# Fitting a minibinder to an EfeO-type cupredoxin-like protein

A protein surface built from strands and loops poses a mixed chemical problem. Nonpolar side chains lie beside charges, hydroxyls and exposed backbone, so a binder must cover the greasy patches while giving the polar groups partners to replace the water they lose. Here that surface belongs to an EfeO-type cupredoxin-like domain-containing protein from Magnetospirillum.

Target sequence: MIRSVVINDDHMHPHEITVPANTPFHLTAAAIGPTATSISSPQIGLPSLDVPATWVTTISPRGTSLPGDLRKARTDVGPLEAGIYQITCDCGGRNQTIKLIVE

Starting minibinder, 76 residues: GKEPIIYLINLENKSIYEIDLEKKTIKKIEGKKKKELYDRIAKILDKSDEVEGIYVARDEEELERMIKLIIEEYFN

Computed backbone of the complex, before any changes:
């Protein structure tokens, strides 16, 4: 099971994610922006995960756009007991936080 | 199909343009619509390693080139 967050330099999206209790999952993070960042959540056993910067895409003049290079970071999380946890990005020093809802 | 709508994101200023290939329209999206797009990208990444129809430009010059190419290829 995969849950994902997208970081646009300033904010994490979505603002909350939900997973079932006592079930491990894969957390994916992708940054859309020129600035590399990191996410962390000591509560869930994630001291730090570096998230590489930027997608670069090109639209071909002869057809549909080519897929860009997707830069992602992934880590295993859980299992976790039911509860509300926090995941924080550095986000250029702005320290944005989202909720991880486990139920 | 899958690709009647394209989104272009300008990384320099975070502007986002919605391009409808069937209606041949280009419009800037604002506010809540931008948040909804980022939320949707995350949902796509829950299921796939690929995100189609959503592309980035590093700056205004690259964005203008991409729009010109789309107009030439799809708008006549």

All structures and binding changes here come from computation, not measurement. Each trial makes a change to the reference, meaning the best design so far.

At the start, the binder's first helix lies against target S4, V6, N8, H13 and I32, among others. Its fourth strand hydrogen-bonds to target T57, and its second helix meets target I59, P61 and R62.

## Trial 1: K33N

With K33N, the binder is predicted to perform like the reference. Neither the lysine nor the shorter, neutral asparagine keeps a lasting contact with the target from this loop. The binder settles differently, gaining packing on target L70 and D69 but losing a salt bridge to target D9, and these effects may cancel. The starting design remains the reference.

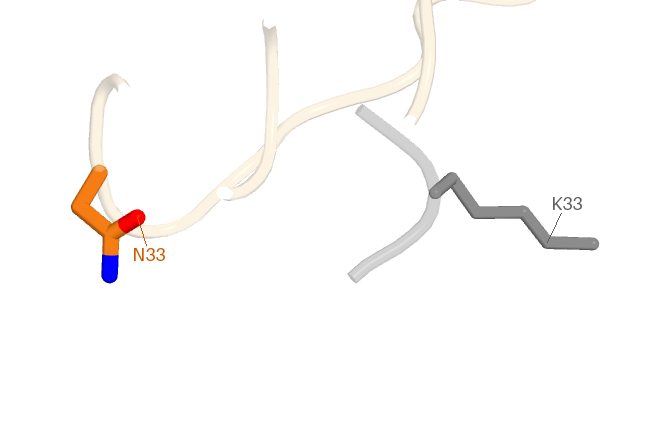
K33N, with the old binder laid onto the new pose, the old side chain gray and the new one orange; target residues, blue in close-ups, are too distant to be drawn here. These views use one predicted model apiece and draw its polar contacts as dashes; only those that persist from model to model count as bonds in the text.

## Trial 2: D46G

The predicted outcome of D46G is a large loss of binding. Binder D46, in the first helix, rests against target R3 and hydrogen-bonds to target S4 through both its backbone and its side chain. With glycine, no reliable bound arrangement emerges. Losing the carboxylate probably matters, and glycine may also loosen the helix.

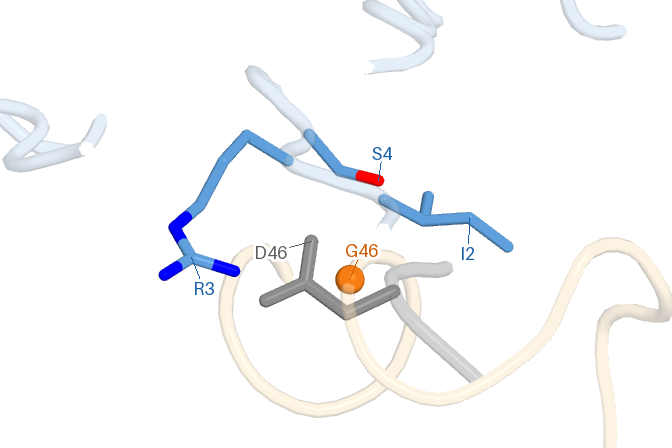
D46G beside target I2, R3 and S4.

## Trial 3: K35E

The K35E binder is computed to bind more strongly than the reference. In the first helix, lysine only grazes target H13 and H15, whereas glutamate settles against H13. An acid may suit these histidines, which can donate hydrogen bonds and carry positive charge.

The binder also repositions, so the benefit need not be local. Binder Y38 gains packing on target V6, and binder S48 hydrogen-bonds to target R74, while binder K14 loses its salt bridge to target D9. K35E is carried forward into the new reference.

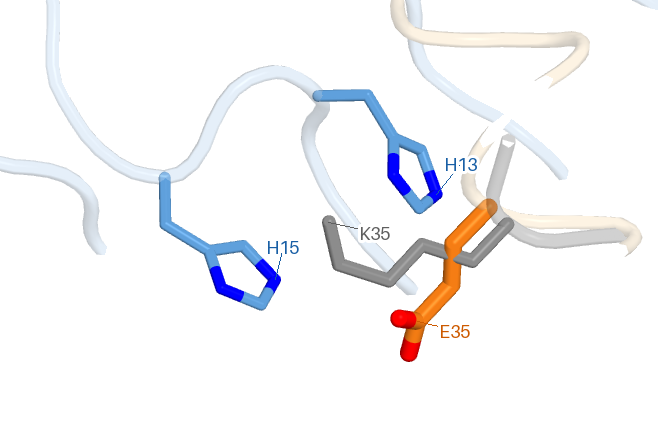
K35E beside target H13 and H15.

## Trial 4: L45V

The L45V variant is expected to bind the target far worse. From the first helix, leucine reaches target S4 and L70. Valine instead meets target K72 in a shifted arrangement, and binder D46 loses hydrogen bonds to target S4. A shorter side chain that branches next to the backbone seems unable to seat the helix in the same way.

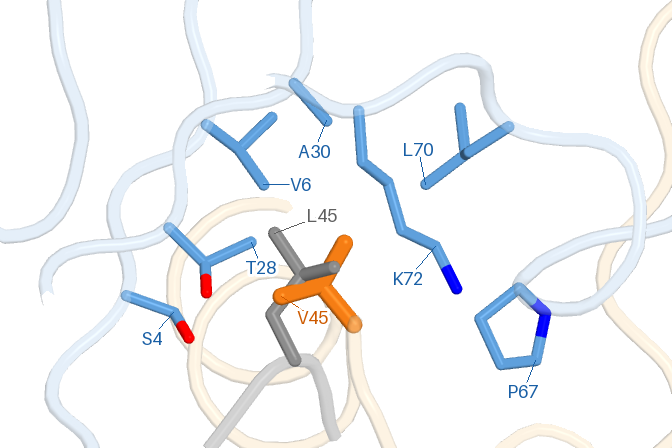
L45V among target residues including S4, L70 and K72.

## Trial 5: L45F

With L45F, the binder is predicted to fall far short of the reference. The ring touches target V6, A30, P67, L70 and K72, a broader patch than leucine covers. However, the binder moves, losing the hydrogen bonds from its D46 backbone to target S4 and from its S48 to target R74. Extra packing apparently cannot make up for displaced neighbors.

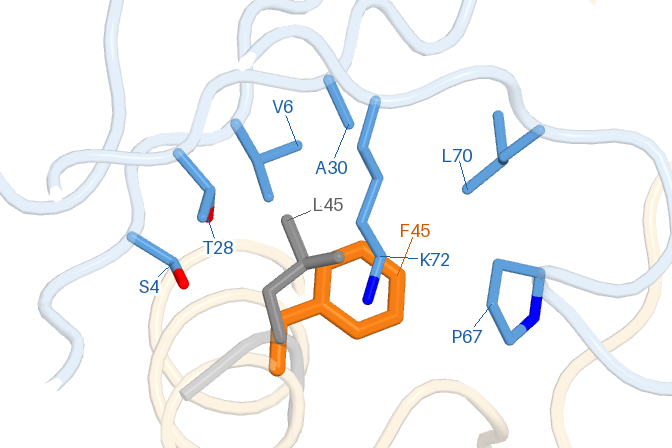
L45F among target residues including V6, A30, P67, L70 and K72.

## Trial 6: D46L

The computed outcome of D46L is a large loss of binding. Leucine branches much as aspartate does, but its side chain cannot hydrogen-bond to target S4, and the binder cannot be placed with confidence. This suggests that shape alone is insufficient here.

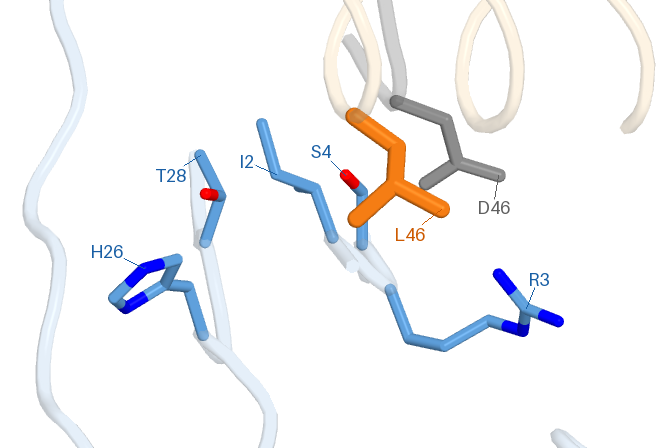
D46L laid onto the earlier design's pose, with target I2, R3, S4, H26 and T28.

## Trial 7: D46E

The D46E binder is predicted to bind far more weakly than the reference. Glutamate keeps the charge and lies against target I2, R3 and S4, but the hydrogen bonds to S4 disappear and the binder shifts. The extra methylene probably carries the carboxylate past the spot where it can pair with the serine.

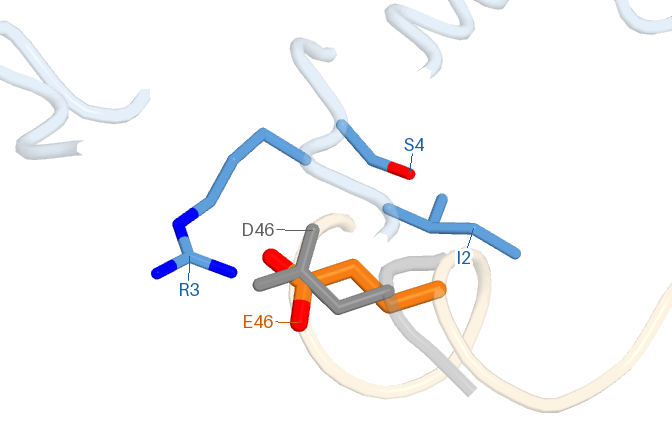
D46E beside target I2, R3 and S4.

## Trial 8: I41W

The I41W variant is expected to bind the target worse. Isoleucine in the first helix sits on target V6, whereas tryptophan lies on target I32. The binder moves, and its I54 loses a backbone hydrogen bond with target L70. The indole may be too bulky for the helix and fourth strand to keep their places together.

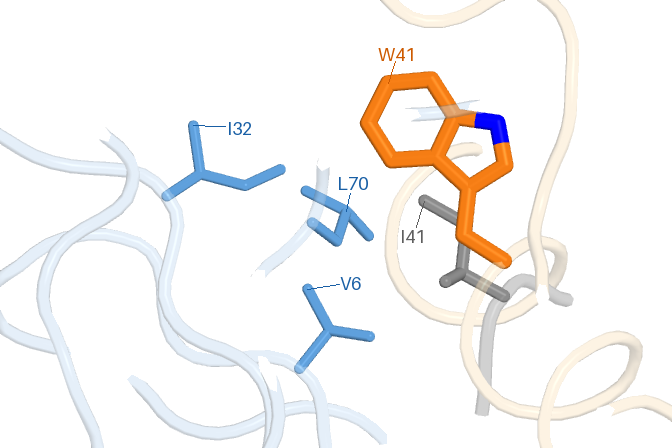
I41W beside target V6, I32 and L70.

## Trial 9: M66P

With M66P, the binder is predicted to underperform the reference. In the current reference, this second-helix methionine rests on target P67. Proline touches target L66 instead, and binder E62 loses its hydrogen bond to target S65. Proline lacks the backbone NH that a helix uses, so local distortion is a plausible cause.

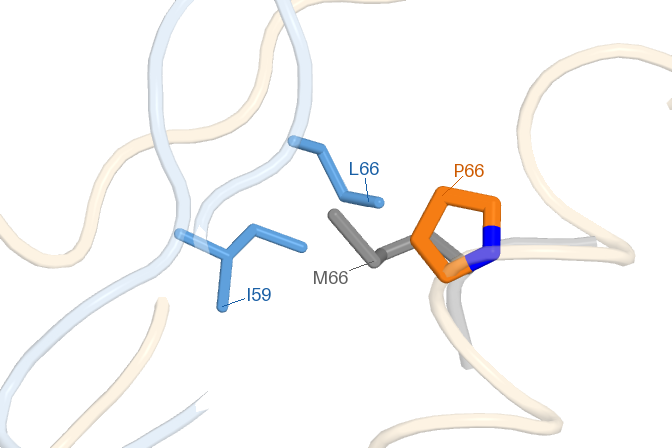
M66P, with the old binder laid onto the new pose, beside target I59 and L66.

## Trial 10: E3G

The predicted outcome of E3G is a gain in binding. Neither residue holds a steady contact from this loop near the binder's amino terminus, and elsewhere binder D39 simply stops touching target P14. The contacts do not explain the gain. E3G joins K35E in the reference.

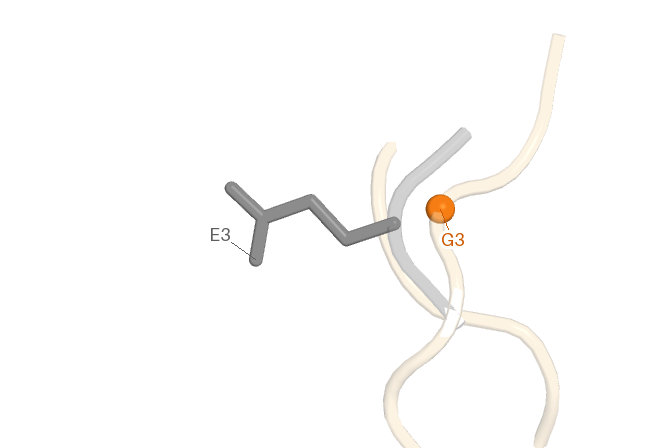
E3G, with no target residue near enough to be drawn.

## Trial 11: V56W

The V56W binder is computed to bind far more weakly than the reference. Binder V56, in the fourth strand, nestles against target T54, V56 and L70, while its backbone pairs with that of target G68. Tryptophan touches target I32 and L70 in a shifted complex, and the backbone hydrogen bonds to target G68 and L70 are lost. Its bulk probably pries the strand away.

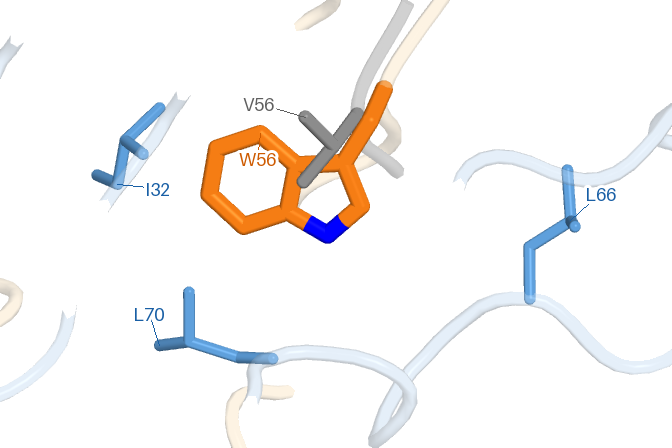
V56W, with the old binder laid onto the new pose, beside target I32, L66 and L70.

## Trial 12: I41V

The I41V variant is expected to bind the target worse. Isoleucine now contacts both target V6 and I32, and so does valine. Nearby, though, binder L45 loses target L70 and binder D49 loses target I2. Removing one carbon may leave the packing looser even when the immediate partners stay the same.

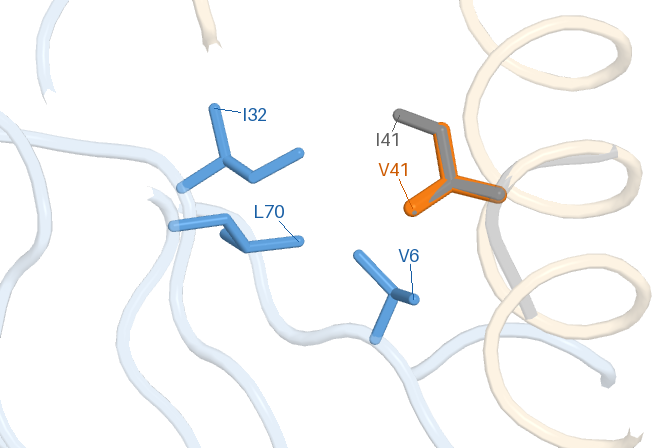
I41V beside target V6, I32 and L70.

## Trial 13: Y55D

With Y55D, the binder is predicted to underperform the reference. This fourth-strand tyrosine lies over target G68 and D69. Aspartate hydrogen-bonds to the backbone of D69 but brings its negative charge close to that acidic side chain. Repulsion and lost ring packing likely outweigh the new bond.

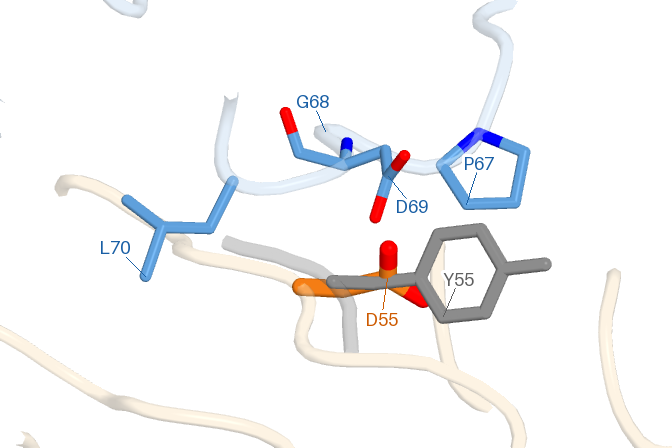
Y55D beside target P67, G68, D69 and L70.

## Trial 14: V56M

The computed outcome of V56M is a loss of binding. Methionine keeps the backbone bond to target G68 and the contact with L70, but trades target T54 and V56 for I32 and W55. Binder I41 loses target I32, and binder D49 loses its salt bridge to target R74. The longer chain may intrude on the first helix's packing.

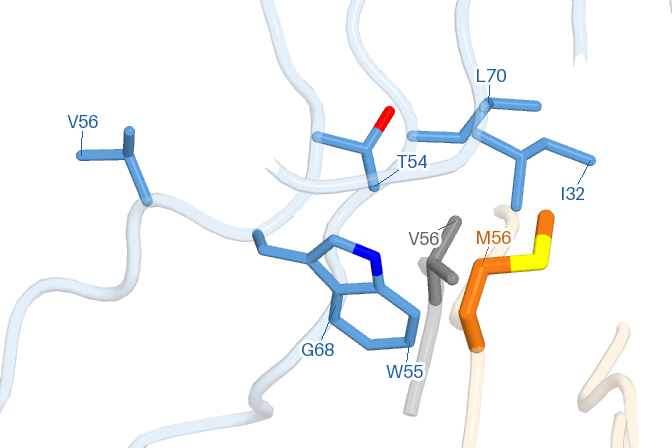
V56M beside target I32, T54, W55, V56, G68 and L70.

## Trial 15: V56F

The V56F binder is predicted to bind far more weakly than the reference. Phenylalanine contacts target I32, T54 and L70, but the binder shifts and the backbone bond to target G68 is gone. Both aromatic replacements break this bond and cost more than flexible methionine, which suggests a tight space beneath the strand.

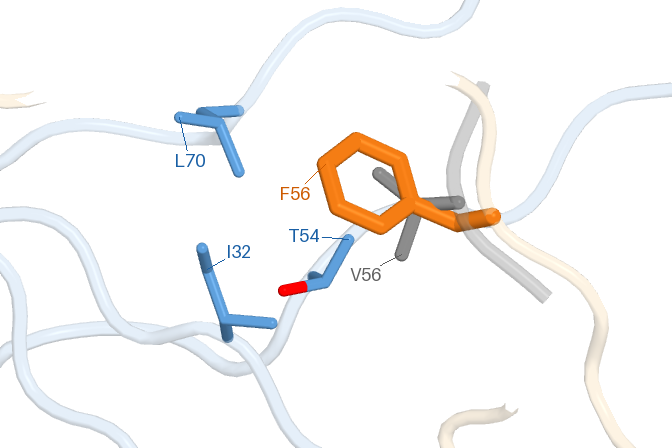
V56F, with the old binder laid onto the new pose, beside target I32, T54 and L70.

## Trial 16: E35F

The E35F variant is expected to bind the target worse. Glutamate rests against target H13, whereas phenylalanine finds no lasting partner. Aromatic rings can stack on histidine, but this position appears better served by the acid.

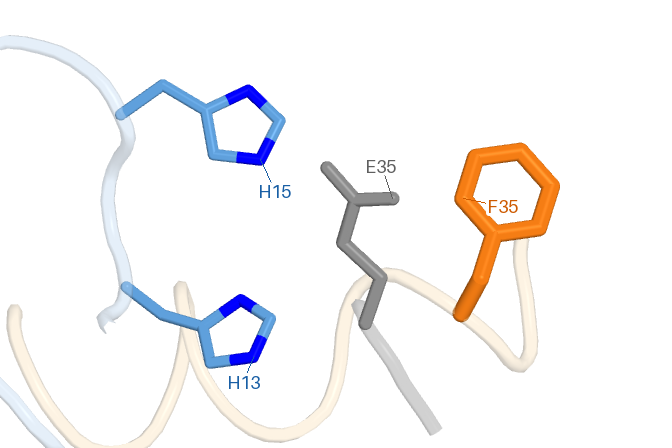
E35F beside target H13 and H15.

## Trial 17: L45E

With L45E, the binder is predicted to underperform the reference by a wide margin. Where leucine fits against target S4 and L70, glutamate yields no dependable bound structure. The cost of stripping water from a charge beside nonpolar L70 is a likely reason.

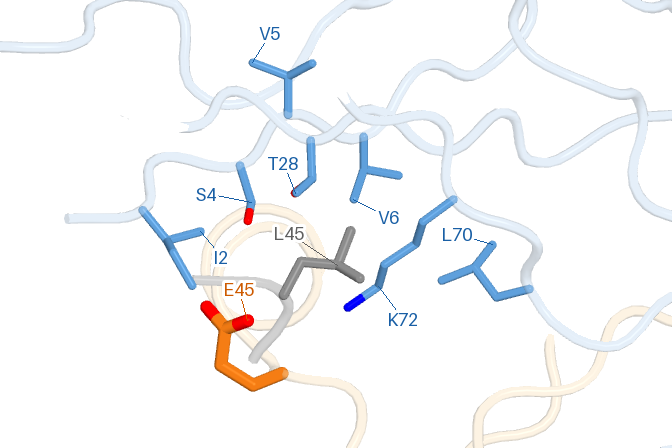
L45E among target residues including S4, V6, L70 and K72.

## Trial 18: D46S

The predicted outcome of D46S is a large loss of binding. Serine still hydrogen-bonds to the side chain of target S4, but misses its backbone and touches target I2 in place of R3. Every replacement tried here lacks a confident bond to that backbone, pointing to aspartate's particular reach and geometry.

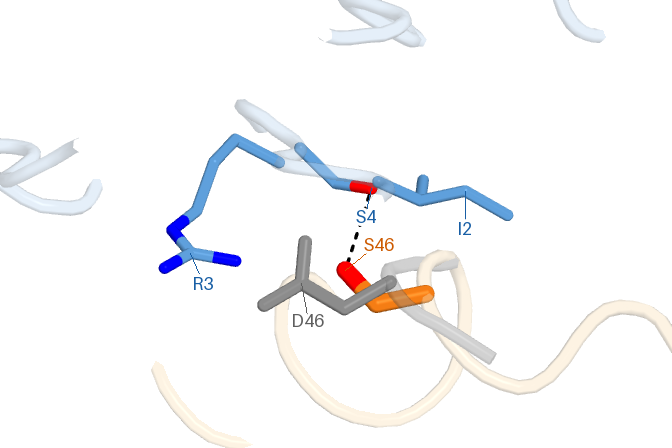
D46S beside target I2, R3 and S4.

## Trial 19: L11Y

The L11Y binder is computed to bind far more weakly than the reference. Both residues touch target I32 from a binder loop. Elsewhere, binder R65 loses packing on target T64 and a hydrogen bond to target S65. Tyrosine may fit less comfortably, but these modest differences do not explain so large a loss.

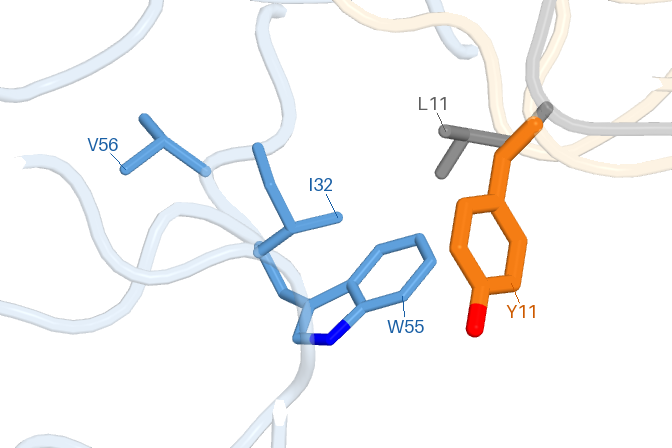
L11Y beside target I32, W55 and V56.

## The resulting design

The best design carries E3G/K35E and is predicted to bind far better than the starting one, with a confidently modelled interface.

Final sequence: GKGPIIYLINLENKSIYEIDLEKKTIKKIEGKKKEELYDRIAKILDKSDEVEGIYVARDEEELERMIKLIIEEYFN

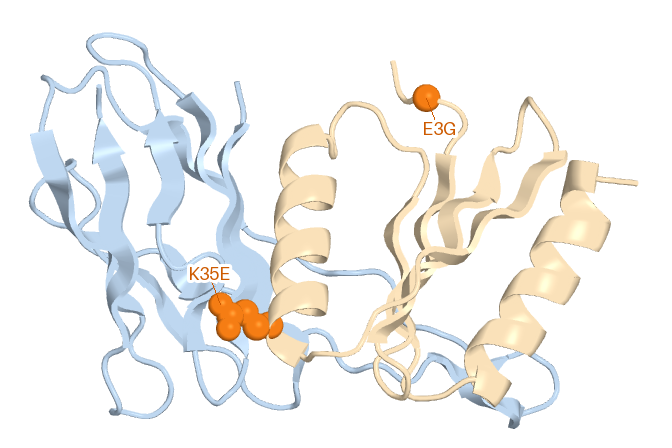
The final complex, with the target pale blue, the binder pale orange and the side chains that differ from the start as orange spheres.

## What this target wants from a binder

Along the binder's first helix, the predictions favor aspartate at 46, bonded to both the side chain and the backbone of target S4. They favor leucine at 45 against target S4 and L70, isoleucine at 41 against target V6 and I32, and glutamate at 35 beside target H13.

On the binder's fourth strand, they favor backbone pairing with target G68 and L70, with a compact valine at 56 and tyrosine over aspartate at 55. In the binder's loops, leucine is preferred to tyrosine at 11, and glycine to glutamate at 3, the latter for no evident reason at the interface.

Binder Y38 spans target V6, N8, H13 and I32, binder K34 and D49 form salt bridges with target D10 and R74 respectively, and binder E62 and R65 hydrogen-bond to target S65. These positions help form the modelled interface, but their preferences are untested.

The predictions argue against aromatic rings at binder positions 11, 35, 41, 45 and 56, valine at 41 or 45, methionine at 56, acids at 45 or 55, and proline at 66. Above all, they favor medium or compact nonpolar side chains that fill the available space while leaving the neighboring hydrogen bonds aligned.